Editing a minibinder against the bacterial ribonuclease VapC

Our target is the ribonuclease VapC: MIVLDASAALELLLGTPAAGAVEARIVAERSLHSPAVIDLEVTQAVRRFCASGQVGQRRGRQVIEDLYAFPVRRYPHTPLLGRIWELRRNLTAYDAAYVALAEVLDAPLVTRDARLARATGHKARIELV

We start from a minibinder of 76 residues: EEEEEEEEEEELLAAGASIKRYYRVAFGEPVDGLPTAEQAERLLRRIERDKPHNPIMARLFMALLRRYLEFLARRQ

Predicted starting complex, target first:
């Protein structure tokens, strides 16, 4: 069981050079988990990549279809709000949602974001891939 | 042991939800309730037949589908 954030999911969905490292970390896991906000974060990143010309419009649409079908269990954020608020001094609300979910599930949070991996003041195990 | 079986069933029900979404994307058809073995096998054949635009995503889905089919086979 792993909590996956948008940075790690983007590597897989875009098929980047780093995707292999992310895949290797998750291949033995029975389930992937994430706050539902991952959908908006990935979509926003893909939107920016398309606007900058880094990703073609057809490719961007394909990534969104892949995201829709992506085998991750999505969790509503409302039950996490109390913990998100407690973490506000060290984390953005978006990052705190992932950390709070990882704490509740007693599961590692897998990320490509070194700043998130270095965050303190929480009880989650964060793994930088 | 009973906790492991409950966790496995919950994971496979969540897998069922992901398979339903992919089935809709692949075939334009909704799935009512849990996907059947026939529906999961249809998806697996589609992924194996088609040249994937993202081979990593294809591998993740094939692994999910194979585990789901194994779960369904044990329930018979």
């Amino acid at each position: 069981m792993i909590v996956l954030d948008a940075s790690a999911a983007l590597e897989l969905l875009l098929g980047t050079p780093a995707a292999g490292a992310v895949e290797a970390r998750i291949v033995a896991e029975r389930s992937l988990h994430s706050p539902a906000v991952i959908d908006l974060e990935v979509t926003q990143a893909v939107r920016r990549f398309c606007a900058s010309g880094q990703v073609g419009q057809r490719r961007g649409r394909q990534v969104i279809e892949d995201l829709y079908a992506f085998p991750v269990r999505r969790y509503p954020h409302t039950p996490l709000l109390g913990r998100i608020w407690e973490l506000r001094r060290n984390l953005t609300a978006y990052d705190a949602a992932y950390v709070a979910l990882a704490e509740v599930l007693d599961a590692p949070l897998v990320t490509r974001d070194a700043r998130l991996a270095r965050a303190t003041g929480h009880k989650a195990r964060i793994e930088l891939v | 042991e009973e906790e492991e079986e409950e966790e496995e069933e919950e994971e496979l029900l969540a897998a069922g939800a992901s398979i339903k979404r992919y089935y809709r994307v692949a075939f334009g058809e909704p799935v009512d309730g849990l996907p059947t073995a026939e529906q999961a096998e249809r998806l697996l054949r589609r992924i194996e037949r088609d040249k994937p635009h993202n081979p990593i995503m294809a591998r993740l889905f094939m692994a999910l589908l194979r585990r789901y089919l194994e779960f369904l086979a044990r329930r018979q």

The site on VapC has a hydrophobic patch made of L12, L13, I26, Y68, A69, F70 and P71, bordered by the charged E23, R30, D66, R73 and R74. The binder covers it with its first and third helices and a loop carrying H53 and N54.

Every structure and binding outcome here comes from a prediction, and none from a measurement. We compare each mutant with the template, meaning the best design so far, and keep its edits only if it does better. Edits always name binder residues.

Let's begin with R21Q, in the first helix. Computed binding goes down. The arginine lies against the target's Y68, near the like charge of R74. Glutamine removes that pairing, keeps the Y68 contact and adds a hydrogen bond to its backbone. All this sounds helpful, so the contacts don't explain the loss.

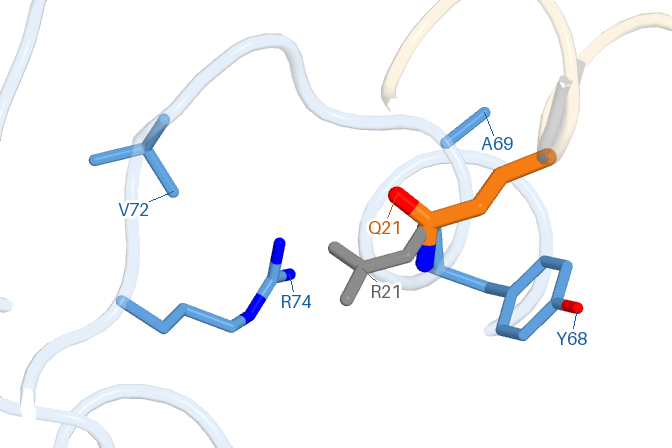
R21Q beside the target's Y68 and R74, with the old side chain in gray, the new one in orange and target residues in blue. Only one of the repeated predictions is pictured each time, with dashes for its possible hydrogen bonds; a bond that most other predictions lack is treated as absent in the text.

Next is F61Q, in the third helix, and the modelled interface improves. Phenylalanine rests against the target's A69 and P71. Glutamine stays against P71 and forms a hydrogen bond to the backbone of A69, which may outweigh the contacts lost by the binder's E11 and S18. Even a hydrophobic patch has polar backbone groups to offer. This mutant becomes the template.

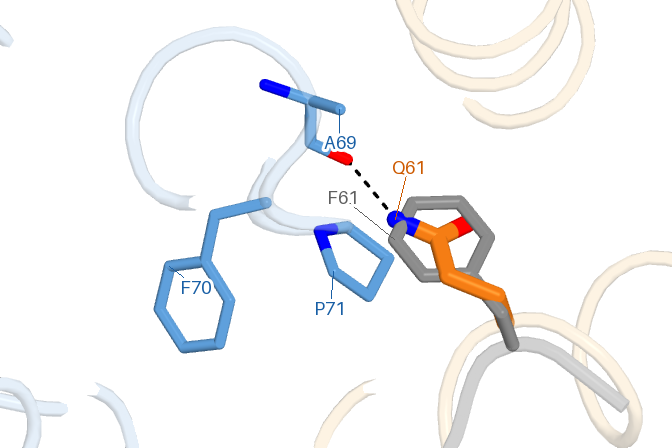
F61Q with the target's A69, F70 and P71.

With S18N, in the first helix, computed binding falls. Serine only grazes the target's A69, F70 and P71, while asparagine meets P71 and hydrogen-bonds to the backbones of A69 and F70. These added contacts give no clear reason for the drop.

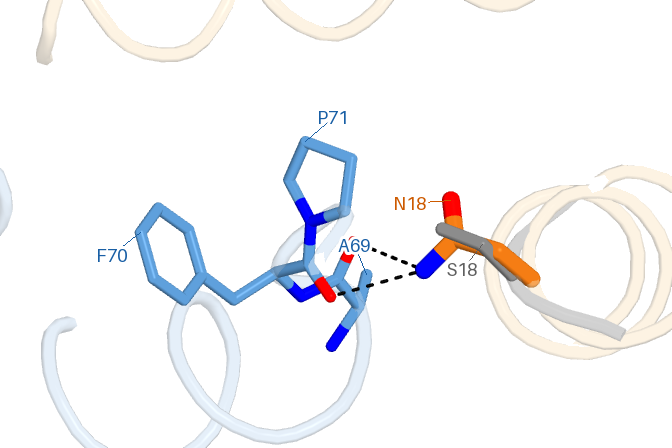
S18N with the target's A69, F70 and P71.

One turn along the helix, Y22I raises computed binding. Both side chains sit against the target's A69. Perhaps the compact isoleucine fits that small residue more comfortably, though the contact itself is unchanged. We carry I22 forward.

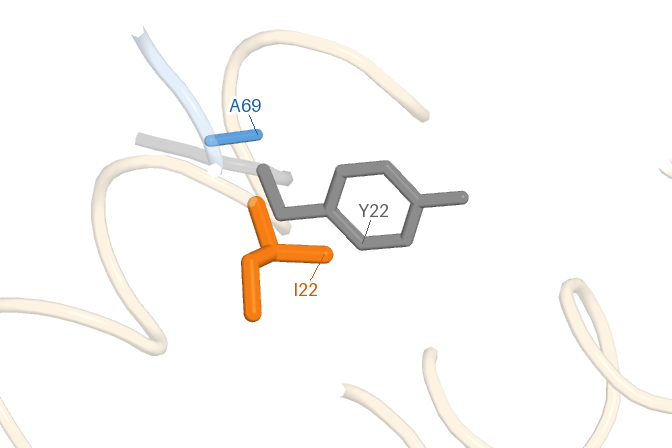
Y22I beside the target's A69.

At the same position, I22M leaves computed binding about level. Methionine only brushes the target's A69 and P71, so close contact with A69 appears dispensable here. The template keeps isoleucine.

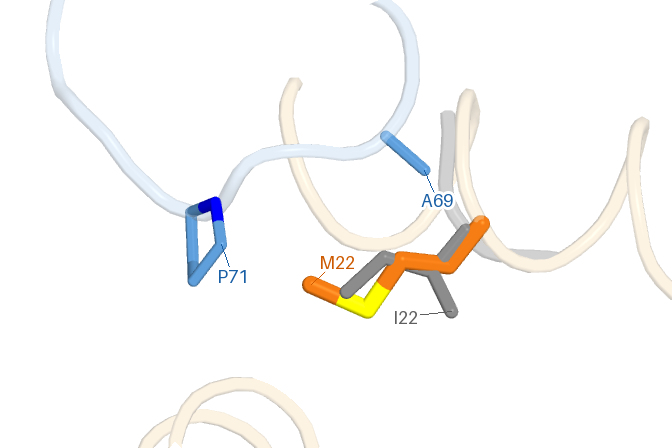
I22M with the target's A69 and P71.

Now take E10M, E11D and L60I together. The modelled interface deteriorates. In the first helix, M10 skims the target around R73, much as glutamate does, while D11 gains a salt bridge to the target's R30 and a hydrogen bond to S31. In the third helix, I60 keeps the target's I26 and adds L12 and P71. These gains don't account for the result, and we can't blame any single edit.

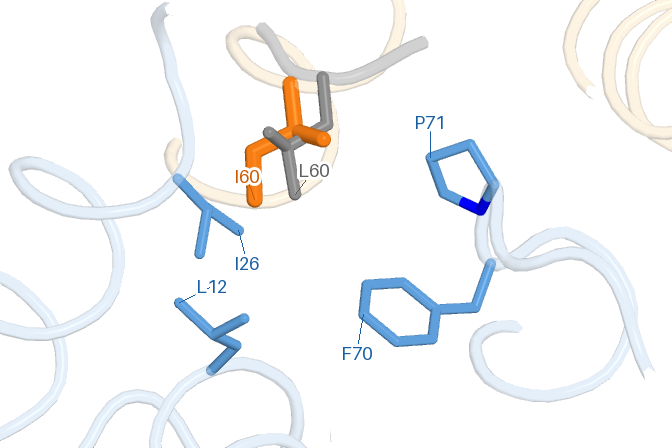
L60I among the target's L12, I26, F70 and P71.

R21Y sends computed binding sharply down. Tyrosine still lies against the target's Y68, and the like-charge pairing with R74 is gone. The binder even gains contacts through E11, S18 and V25, which leaves so large a loss unexplained.

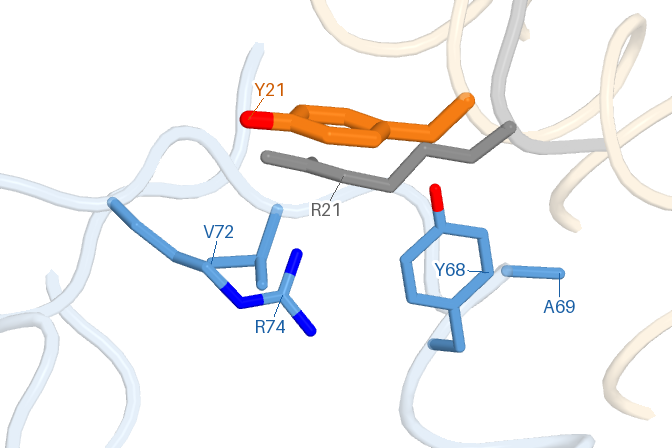
R21Y beside the target's Y68 and R74.

Reversing a charge in the third helix with R67E makes little difference to computed binding. Arginine touches the target's R30 and hydrogen-bonds to its backbone, whereas glutamate forms a salt bridge with its side chain. One interaction plausibly stands in for the other, and R67 stays.

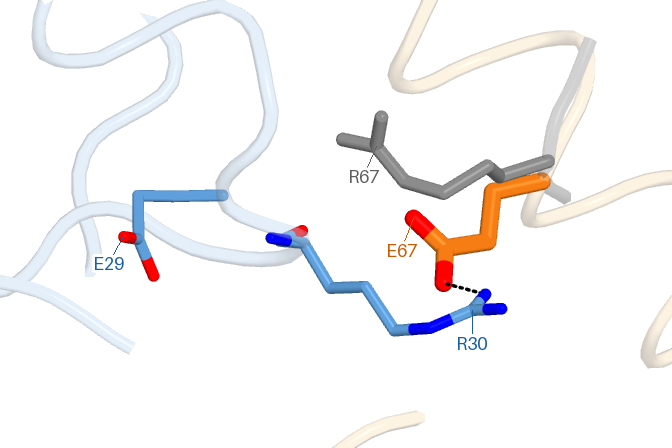
R67E with the target's E29 and R30.

The mutant I56E lowers computed binding. Either side chain reaches from the third helix to the target's A19 and E23, but glutamate brings a negative charge close to E23. Repulsion is a likely cause, and the binder's N54 also loses its hydrogen bond to the target's L13 backbone.

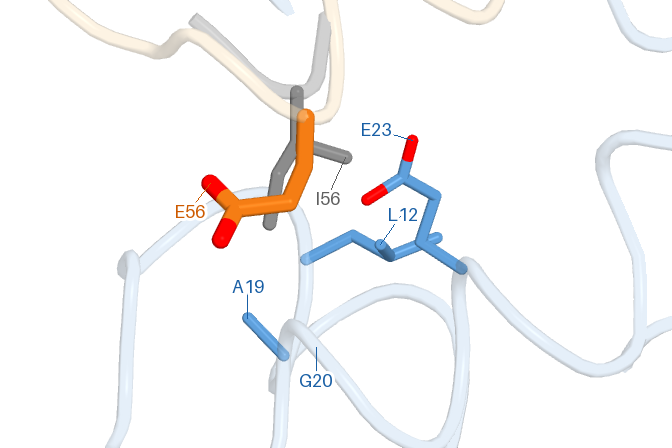
I56E beside the target's A19 and E23.

When H53R, N54E and Q61I are combined, the modelled interface deteriorates badly. In the template's loop, H53 hydrogen-bonds to the target's Q62 and D66, and N54 to the backbones of L12 and L13. The new R53 forms a salt bridge with D66 but sits near the target's positive R59, while E54 pairs with that arginine and gives up the backbone bonds. I61 keeps the target's P71 but cannot bond to A69. Losing these backbone bonds may be the cost, although no edit is tested alone.

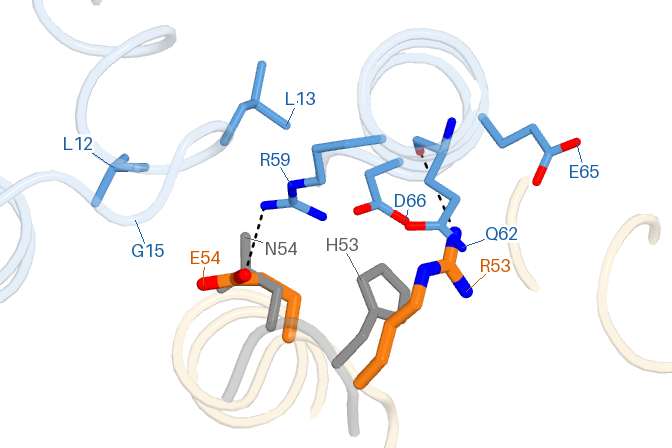
H53R and N54E with the target's L12, L13, R59, Q62 and D66.

Under Q61G, computed binding goes down. With no side chain, this position loses both its hydrogen bond to the target's A69 and its contact with P71. That probably matters, and glycine may also loosen the helix.

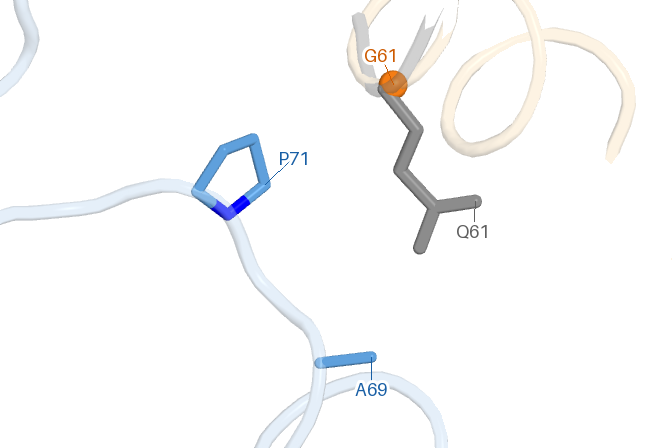
Q61G with the target's A69 and P71.

Back in the first helix, R21A reduces computed binding. Alanine still touches the target's Y68 and carries no charge to oppose R74. Glutamine, tyrosine and alanine all fall short, suggesting that arginine's length or charge contributes something these contacts don't reveal.

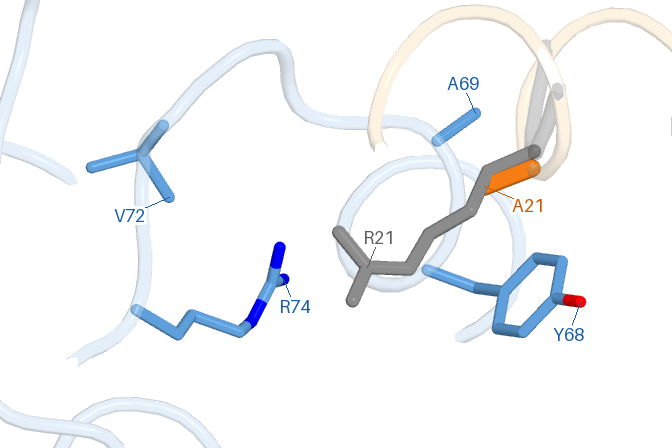
R21A beside the target's Y68 and R74.

With M57I, in the third helix, computed binding holds steady. Methionine nestles against the target's L13 and F70. Isoleucine adds L12, and the binder's L60 now reaches the target's P71. Either hydrophobic residue seems to serve, and the template is unchanged.

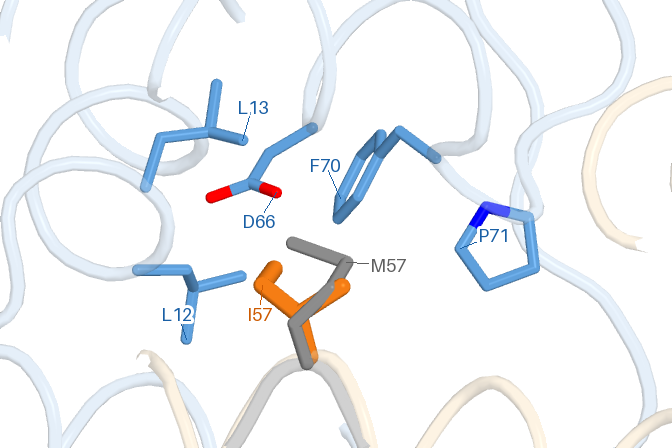
M57I among the target's L12, L13 and F70.

What about Q61W? Computed binding is essentially the same. Tryptophan preserves the contact with the target's P71 and the hydrogen bond to the A69 backbone, and also leans on D66 and A69. Like glutamine, it has a side-chain hydrogen-bond donor, which phenylalanine and glycine lack, so that may matter more than size. Q61 stays.

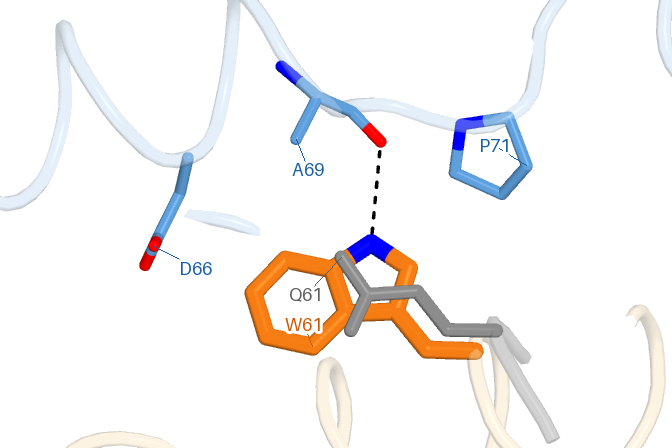
Q61W with the target's D66, A69 and P71.

The next mutant carries A14V, L64K and R67L, and computed binding drops steeply. In the first helix, valine touches the target's R73 just as alanine does. In the third, K64 keeps leucine's contact with the target's P71, adds L32, and hydrogen-bonds to the backbones of I26, V27 and E29. L67 loses the bond to the target's R30 backbone. Partly burying a lysine could be costly, as could that lost bond, but we can't separate the effects.

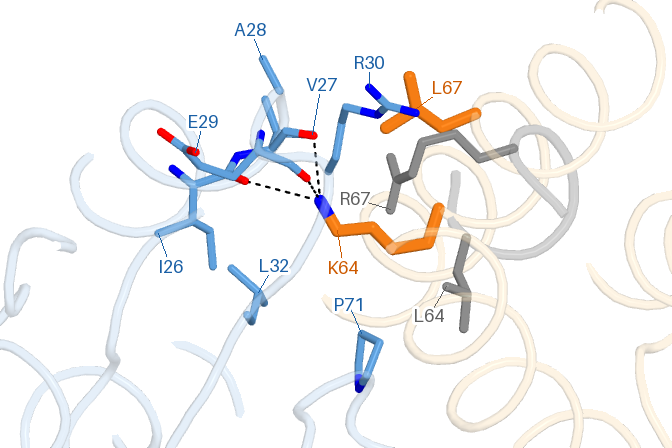
L64K and R67L with the target's I26, V27, E29, R30, L32 and P71.

Put S18N, I19V and M57I together, and the modelled interface improves. Where serine makes only glancing contact, N18 rests on the target's P71 and hydrogen-bonds to the V72 backbone, a different partner from those in the earlier S18N mutant. Position 19 has no lasting target contact before or after, and I57 again adds the target's L12. The binder's E10 also gains a salt bridge to the target's R73, and L60 reaches P71. Alone, S18N hurts an earlier template and M57I is neutral, so the gain may depend on context or on V19. All three edits enter the template.

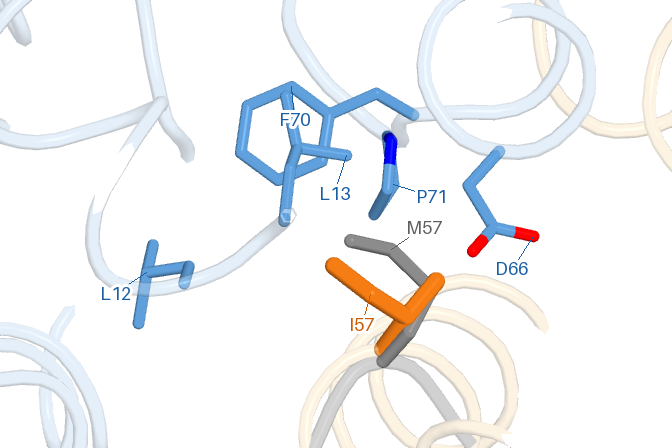
M57I with the target's L12, L13, F70 and P71.

Trimming the third helix with L64A leaves computed binding about where it is. Alanine still touches the target's P71, as leucine does. The binder's N18 and Q61 lose their bonds to the target backbone and L60 leaves P71, so the contacts don't explain the steady result. We keep L64.

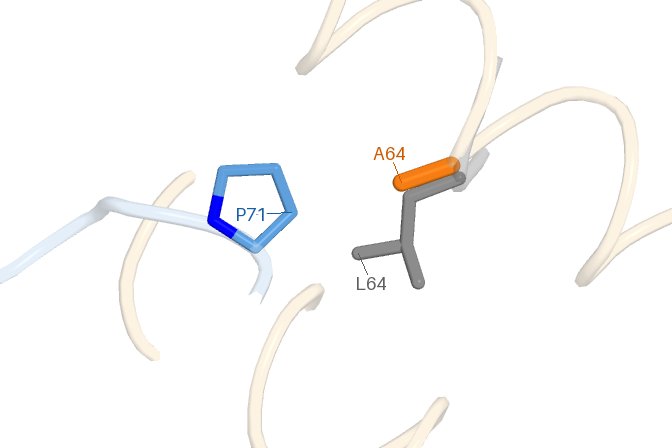
L64A beside the target's P71.

The best design overall therefore carries S18N, I19V, Y22I, M57I and F61Q. Its computed binding is far above that of the starting design, and its interface is predicted with confidence.

Here is its sequence: EEEEEEEEEEELLAAGANVKRIYRVAFGEPVDGLPTAEQAERLLRRIERDKPHNPIIARLQMALLRRYLEFLARRQ

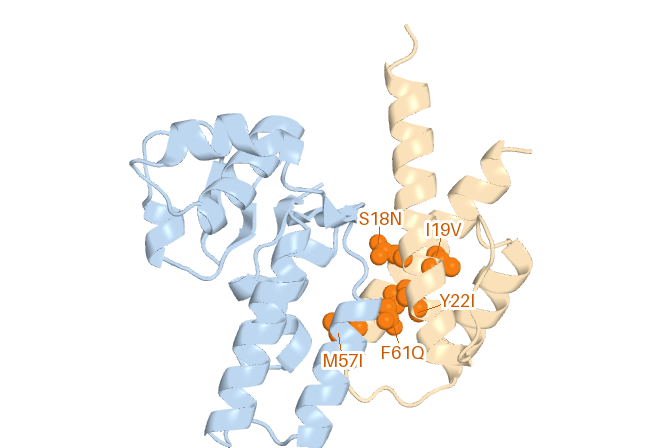
The final complex, with the target in pale blue, the binder in pale orange and side chains that differ from the start as orange spheres.

So what does VapC want from a binder? The predictions favor a third helix with hydrophobic side chains at 56, 57 and 60, covering the target's L12, L13, A19, I26, F70 and P71. At binder position 61 they favor a donor, glutamine or tryptophan, that can reach the target's A69 backbone. In the first helix they prefer arginine at 21, against the target's Y68, and isoleucine or methionine over tyrosine at 22. Asparagine at 18 is supported only alongside V19, I22 and I57. The best design also keeps its loop, with H53 bonded to the target's D66 and N54 to the L12 and L13 backbones. There is some freedom at binder positions 64 and 67, which tolerate alanine and glutamate respectively.

The predictions argue against a negative charge at 56 beside the target's E23, glycine at 61, and replacing R21. They also disfavor the combinations that charge the loop or put lysine at 64, though individual blame there is uncertain. And since several mutants gain contacts while computed binding falls, an extra contact is not enough reason to keep an edit.